# Binding a Helix and a Neighbouring Strand on a GrdX Family Protein

A site that mixes nonpolar side chains, exposed backbone and charged groups poses a chemical problem: a binder must cover the greasy surface while finding partners for the polar atoms it takes out of water. Here a nanobody meets such a site on a bacterial GrdX family protein, centred on a short helix, a strand and the adjoining loops.

Target sequence: MERVIITNNPRVLSQYEKVIYIDSDMRDVLVKTRSLIHSGSRLVTYPLGASLRVLFSPYRSIVVDVGDGDMDLEHVEIIETSIVKYDQHMNTRNVDVKNASDYAFIDLELLKSALVESGQAVG

Starting nanobody: QVQLQESGGGLVQAGGSLRLSCAASGTTLKIIYMGWYRQAPGKERELVAGIISSGTAVYADSVKSRFTISRDNAKNTVYLQMNSLKPEDTAVYYCAAVLRRYIVQRYWGQGTQVTVSS

Modelled complex:
Amino acid sequence: MERVIITNNPRVLSQYEKVIYIDSDMRDVLVKTRSLIHSGSRLVTYPLGASLRVLFSPYRSIVVDVGDGDMDLEHVEIIETSIVKYDQHMNTRNVDVKNASDYAFIDLELLKSALVESGQAVG
Amino acid sequence: QVQLQESGGGLVQAGGSLRLSCAASGTTLKIIYMGWYRQAPGKERELVAGIISSGTAVYADSVKSRFTISRDNAKNTVYLQMNSLKPEDTAVYYCAAVLRRYIVQRYWGQGTQVTVSS
Repeated sequence: MERVIITNNPRVLSQYEKVIYIDSDMRDVLVKTRSLIHSGSRLVTYPLGASLRVLFSPYRSIVVDVGDGDMDLEHVEIIETSIVKYDQHMNTRNVDVKNASDYAFIDLELLKSALVESGQAVG
Repeated sequence: QVQLQESGGGLVQAGGSLRLSCAASGTTLKIIYMGWYRQAPGKERELVAGIISSGTAVYADSVKSRFTISRDNAKNTVYLQMNSLKPEDTAVYYCAAVLRRYIVQRYWGQGTQVTVSS
């Protein structure tokens, strides 16, 4: 399996090599992740993170281990639930494009932190 | 294979300006990102500025008000306008391009020297 970042964030694209870049909105990052999980990839990071405040962000980075093995049903549930939660949250709200550059920076910092935490778990 | 040709480097007095250019050739694939990075002797390579094909740009904090990145998608060329240059901007400046593939592919130029004298 190869560890890859699924992202629409140009700050992440500028600094990381193993990237699947999505030139679209955050929802399309979630949808691409879902496609990978259904095909046998595994989540390394949670798709929506810990804070719902960042759901107004136009940017998201999700780390997966890309593979073609058996589907991990727990990870399928996580990504499907994440998409439902995203849709419910954003149904009546707007993406905060005014602060997009700050959100790009926040997404990168959250990604760096998540990679540090998850790098110890590969055992 | 992708070739990146930087130009526009040189010697300039502090407070002066330079304009760097980088042209990409040797591919029919979309170049989704082009960027400038720099490396001073004994230091690690650092991002200066980058720009995606839609025009969204990112900048290092140290250059944000002084440098402007732009690109010409038709020519696969990226530009860096460097104003109010300081001696600490002295470095080799590298162009990078990222091609749209399943997993992105990053290519580097050979670098161009920028020297800012006090």

All structures and outcomes described here are computed from predicted interfaces, and none is measured. Numbering runs sequentially along each chain, without an antibody scheme, and residues belong to the nanobody unless marked as the target's.

## CDR1, CDR2 and the target helix

Round 1 tries S53M/Y59W/I103H, which is predicted to bind far worse than the start. Originally, S53 grazes target D23, the backbone of Y59 hydrogen-bonds to target R11, and I103 rests on target V4 and K18. The variant cannot be placed reliably, so its contacts are unknown, and no single replacement can be blamed.

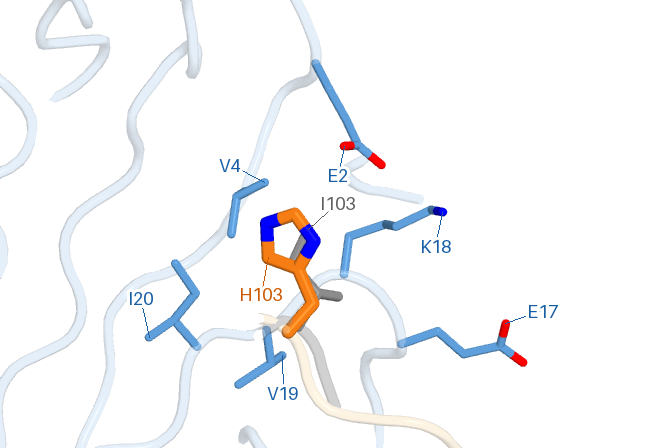
I103H near target V4 and K18, with the old side chain gray, the new one orange and target residues blue. In every panel, a dashed line is a polar contact in that particular model; the text counts only contacts that most of the models share.

In round 2, Y33R sends computed binding sharply down. The tyrosine lies against target L13 and S14, whereas the arginine variant has no dependable placement. A flexible, charged chain is probably a poor substitute for a ring beside leucine.

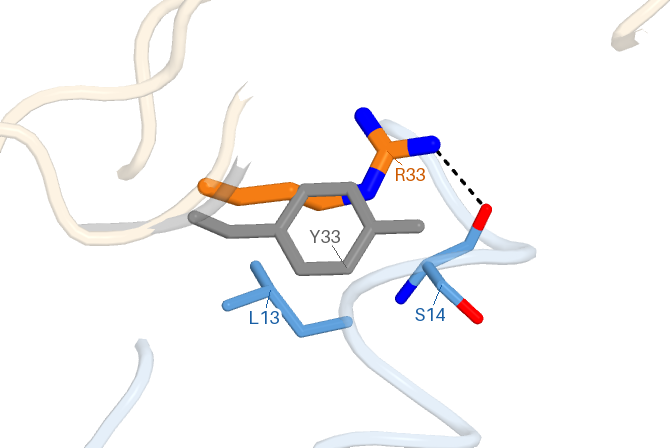
Y33R beside target L13 and S14.

Round 3 tests I32F, which is expected to be a much weaker binder. I32 contacts target L13 and Y21, but with phenylalanine the complex becomes uncertain. Both side chains are nonpolar, which points to size or shape as the difficulty.

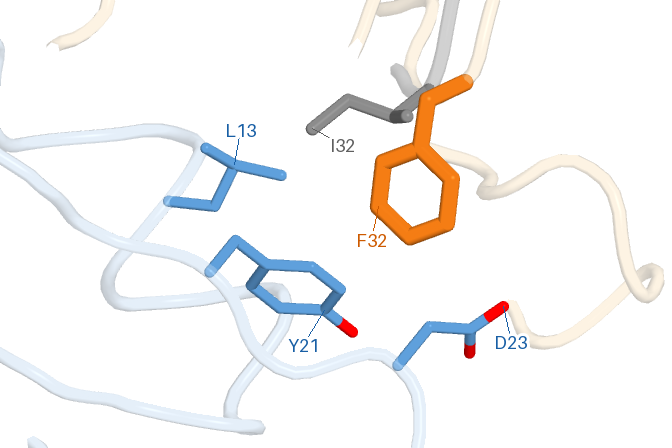
I32F near target L13, Y21 and D23.

With I52S in round 4, computed binding falls steeply. Isoleucine covers target P10, and the variant finds no convincing position. Small, polar serine plausibly offers too little carbon surface to the proline ring.

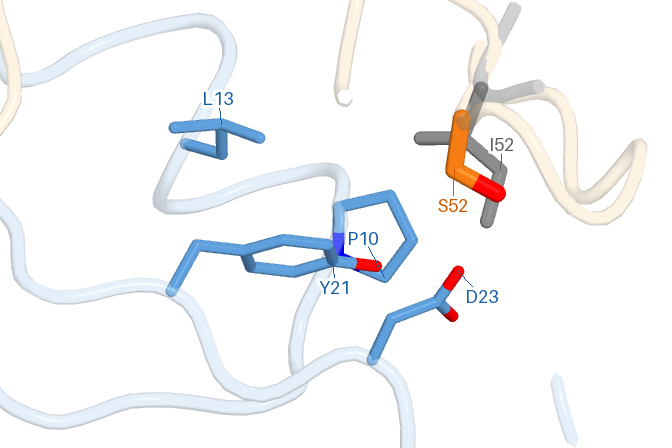
I52S near target P10, L13 and Y21.

Round 5 makes Y33G, and the design is predicted to bind far worse. Glycine removes the side chain that meets target L13 and S14, and no reliable complex emerges. Together with round 2, this suggests that the ring itself contributes.

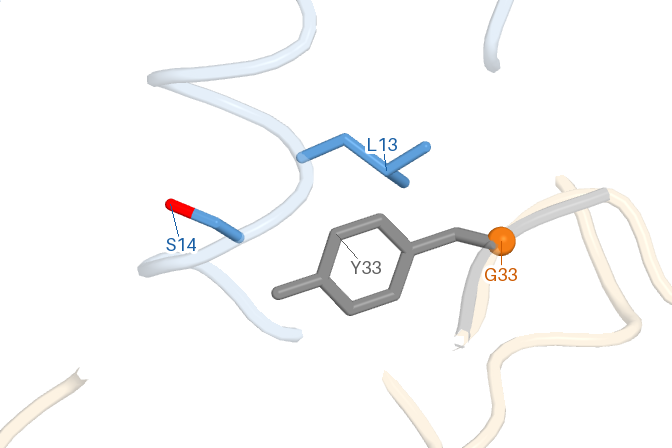
Y33G laid onto the earlier design's pose, beside target L13 and S14.

## The target strand and its flanking loops

In round 6, V104Y is expected to give a much weaker binder. V104 touches target L13 and V19 and shares a backbone hydrogen bond with the latter. The variant's arrangement is unresolved, but a bulky ring could hold the backbones apart. The start remains the best design so far.

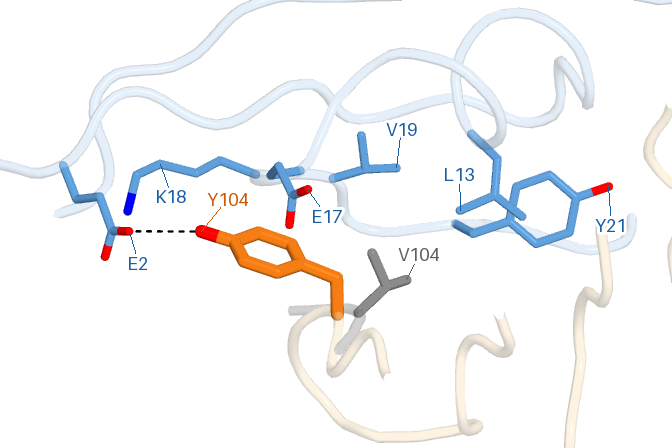
V104Y among target L13, V19 and Y21.

Round 7 combines Y33F/S53T/S54R, and computed binding goes up. F33 keeps the contacts with target L13 and S14, so these do not need the hydroxyl. T53 gives up a faint touch on target D23, while R54 forms a salt bridge to that aspartate where S54 had no consistent partner. The charge pair is a plausible source of the gain, though it is not isolated. All three replacements carry forward.

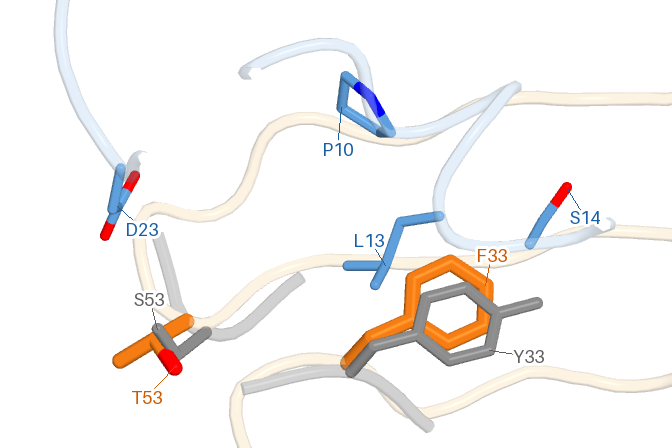
Y33F/S53T with target P10, L13, S14 and D23.

Round 8 applies R54S/I103V/R106Y, which is predicted to bind far worse than the best design so far. It removes the salt bridges from R54 to target D23 and from R106 to target E17, and shortens the side chain on target K18. R106 also donates hydrogen bonds to the backbone of target L13 and Y16, a pattern tyrosine is unlikely to reproduce. The new contacts cannot be established, and the variant is dropped.

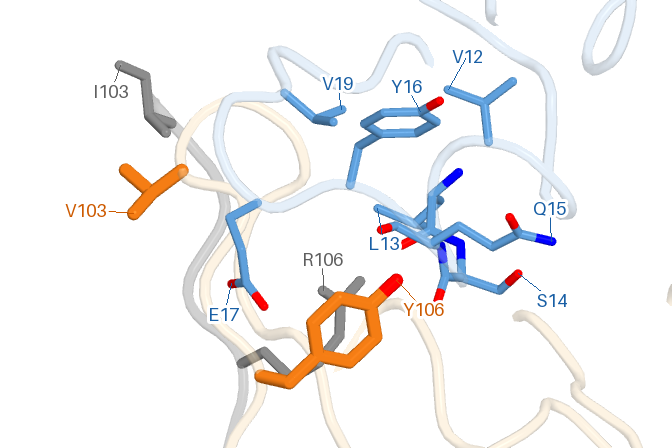
R106Y/I103V laid onto the earlier design's pose, near target L13, Y16, E17 and V19.

In round 9, Y102F is expected to make a stronger binder. Both rings meet target I20, but phenylalanine also reaches target L36, and neighbouring I103 regains contact with target V4. Losing the hydroxyl probably lets the ring settle against these nonpolar side chains. This replacement earns the credit alone and is kept.

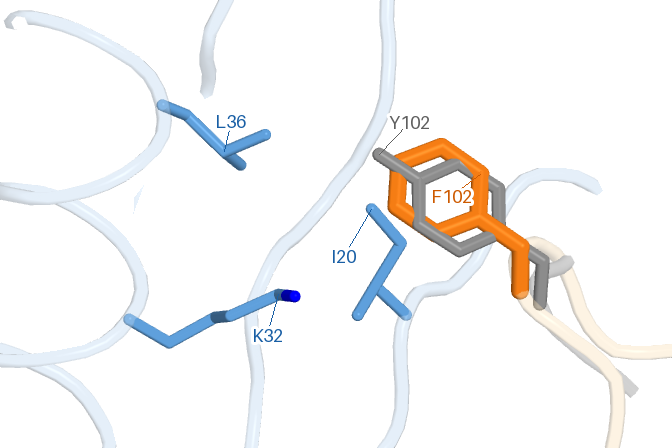
Y102F beside target I20, K32 and L36.

## The nonpolar patches and the aspartate at the rim

Round 10 introduces I32V/T53S/V58I, and the design is predicted to bind better. V32 keeps target Y21 but releases target L13, which V98 now contacts. I58 spans target P10 and R11, where V58 in the preceding design meets only the arginine. S53 again brushes target D23, K30 gains a salt bridge to it, and R106 settles against target E17. These scattered changes suggest a small shift of the whole interface, and the replacements carry forward together.

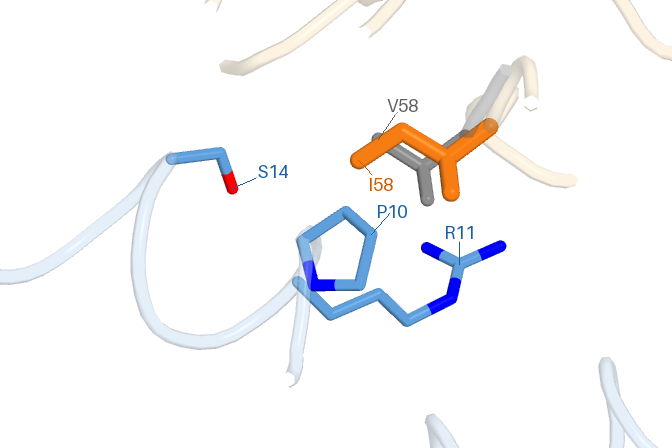
V58I beside target P10, R11 and S14.

With Y59F/V98A/F102V in round 11, computed binding is essentially unchanged. F59 retains the hydrogen bond to target R11, as is reasonable for a bond made by backbone. A98 only grazes target L13, and V102 keeps target I20 while losing target L36. The contacts do not explain why this thinner packing has no clear cost. The round 10 design stays.

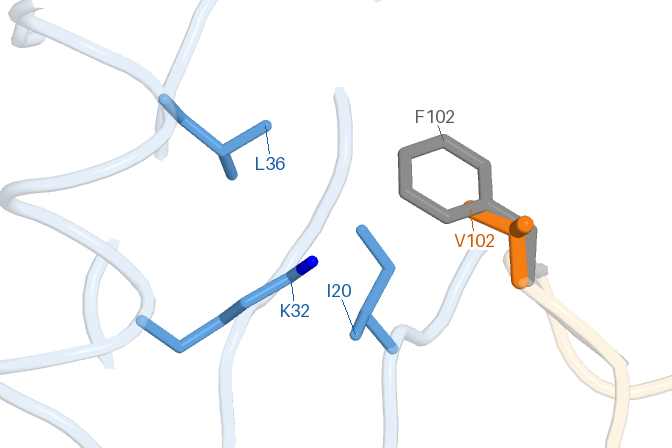
F102V beside target I20, K32 and L36.

Round 12 tests I52T/R54S/F102Y, which is predicted to bind about equally well. T52 still covers target P10, perhaps because threonine has a methyl group that serine lacks. Target D23 loses its salt bridges to R54 and K30 but gains a hydrogen bond from S54, and Y102 meets target I20 without target L36. Given round 9, a loss would be unsurprising, so the replacements may offset one another. None is adopted.

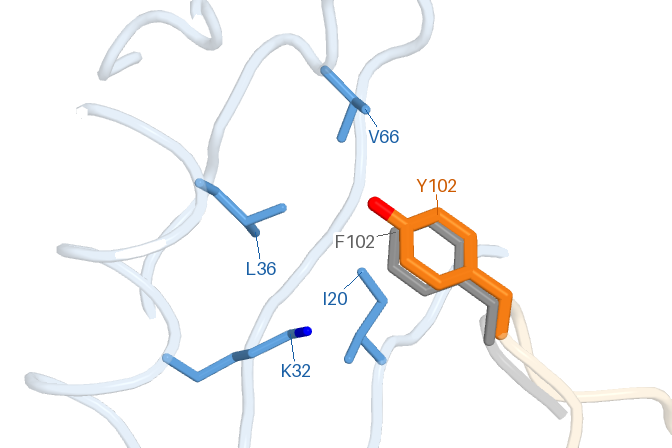
F102Y near target I20, K32, L36 and V66.

In round 13, F33Y/R54G/I58V brings computed binding down. Y33 and V58 keep the same partners on the target helix, but G54 offers target D23 neither a salt bridge nor serine's hydrogen bond. V98 also slips off target L13, and R106 loses its packing against target E17. Leaving the aspartate may contribute, although the replacements cannot be separated. The set is discarded.

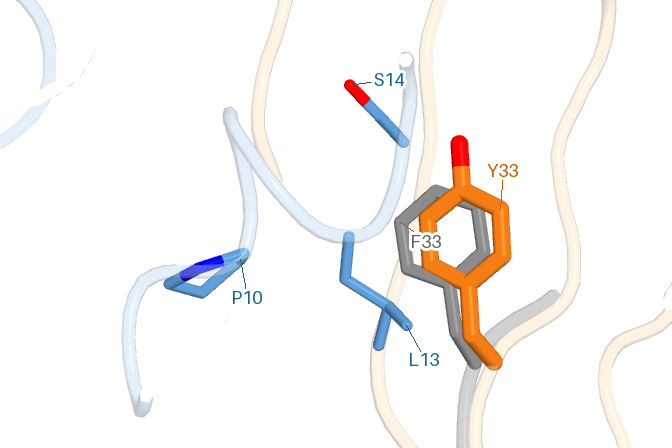
F33Y beside target P10, L13 and S14.

## CDR3 and the end of the target helix

Round 14 makes Y59E/F102H/R106I, expected to be a much weaker binder. No trustworthy complex is obtained, so only the old contacts guide interpretation. Isoleucine cannot replace arginine's bonds to target E17 and the nearby backbone, and histidine is more polar than the ring that meets target I20 and L36. Glutamate adds a charge at a position that bonds through its backbone. Any of these could matter.

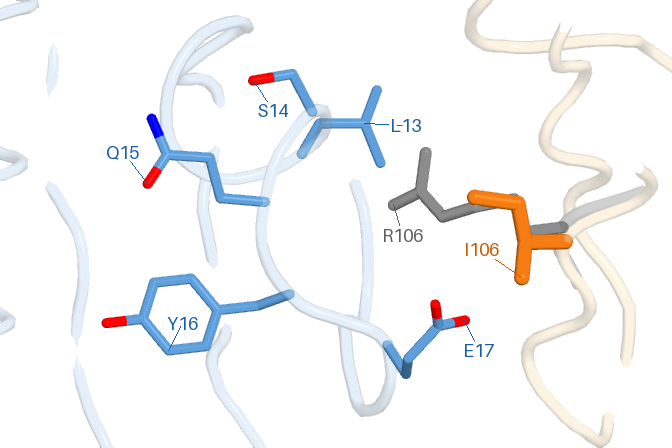
R106I laid onto the earlier design's pose, near target L13, Y16 and E17.

With R54Q/V98L/R106G in round 15, computed binding drops a long way. The arginines paired with target D23 and E17 both disappear, and the larger leucine may crowd target L13. The variant's position is too uncertain to check either explanation.

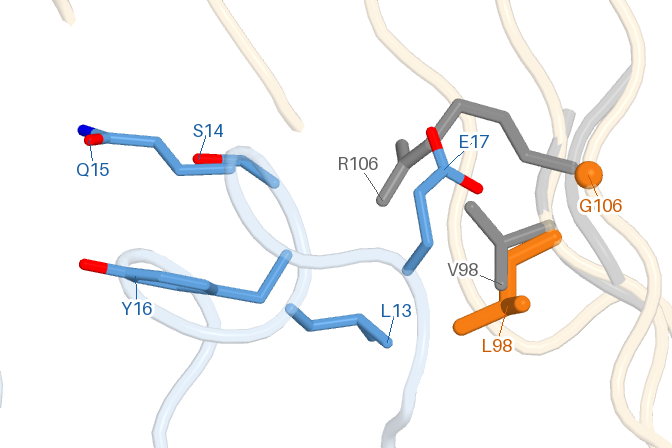
R106G/V98L laid onto the earlier design's pose, near target L13, S14, Y16 and E17.

Round 16 tries F33S/T56A/R106K, which is predicted to bind far worse. It removes the ring on target L13 and S14 and alters a residue that only skims target Y59, and the new contacts are unresolved. Lysine preserves the charge but lacks arginine's broad array of hydrogen-bond donors. Since losing the ring alone is very costly in rounds 2 and 5, lysine cannot be judged separately.

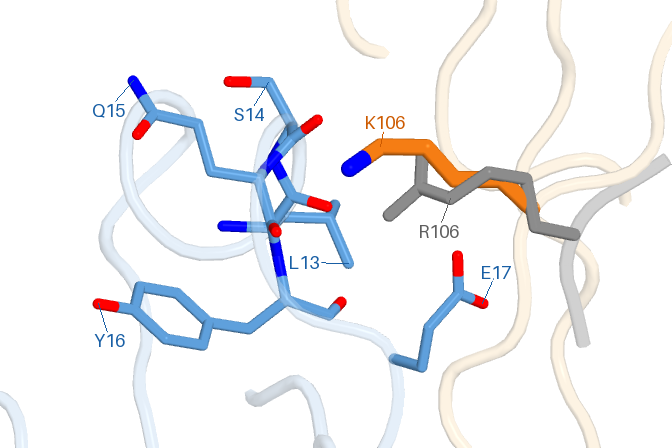
R106K laid onto the earlier design's pose, near target L13, Y16 and E17.

In round 17, V104L makes computed binding go down sharply. Valine fits against target L13 and V19, while the leucine variant cannot be positioned with confidence. As with tyrosine, extra bulk may disturb the backbone pairing with target V19. Valine's branching close to the backbone also suits a strand conformation.

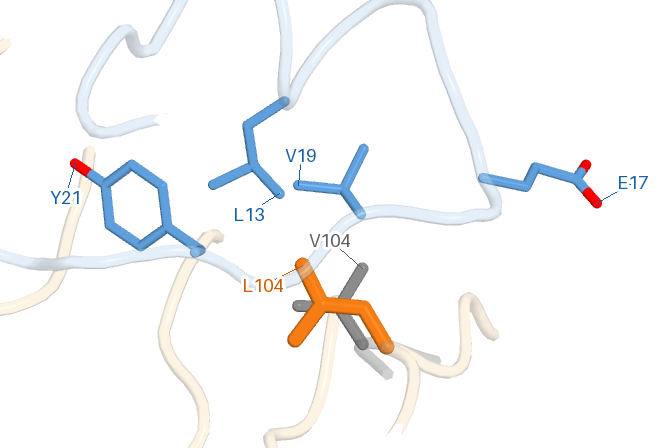
V104L among target L13, E17, V19 and Y21.

## The whole interface

The best design overall comes from round 10. It differs from the start by I32V/Y33F/S54R/V58I/Y102F, has a confidently modelled interface and is predicted to bind far better.

Final nanobody: QVQLQESGGGLVQAGGSLRLSCAASGTTLKIVFMGWYRQAPGKERELVAGIISRGTAIYADSVKSRFTISRDNAKNTVYLQMNSLKPEDTAVYYCAAVLRRFIVQRYWGQGTQVTVSS

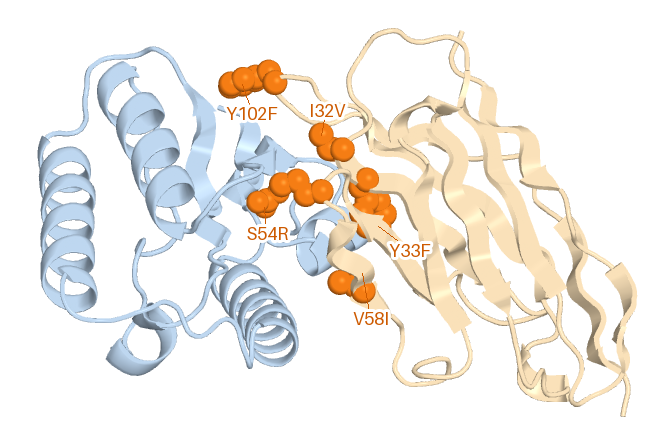
The final complex, with the target pale blue, the nanobody pale orange and side chains that differ from the start as orange spheres.

Along the target helix, the predictions favor an aromatic ring at nanobody position 33 and branched side chains at 52 and 58, with framework Y37 and L47 meeting target S14. Along the strand, they favor a compact aliphatic residue at 32 and valine at 104, with I103 alongside. Phenylalanine at 102 beats tyrosine in direct comparison, although combined replacements show some tolerance there.

Around this core, the favored design pairs K30 and R54 with target D23, where a hydrogen-bonding serine at 54 may also serve. It keeps R106 against target E17 and the neighbouring backbone. Every variant lacking that arginine is predicted to bind far worse, though each carries other replacements too. The clearest things to avoid are extra bulk at 32 or 104, serine at 52 and loss of the ring at 33.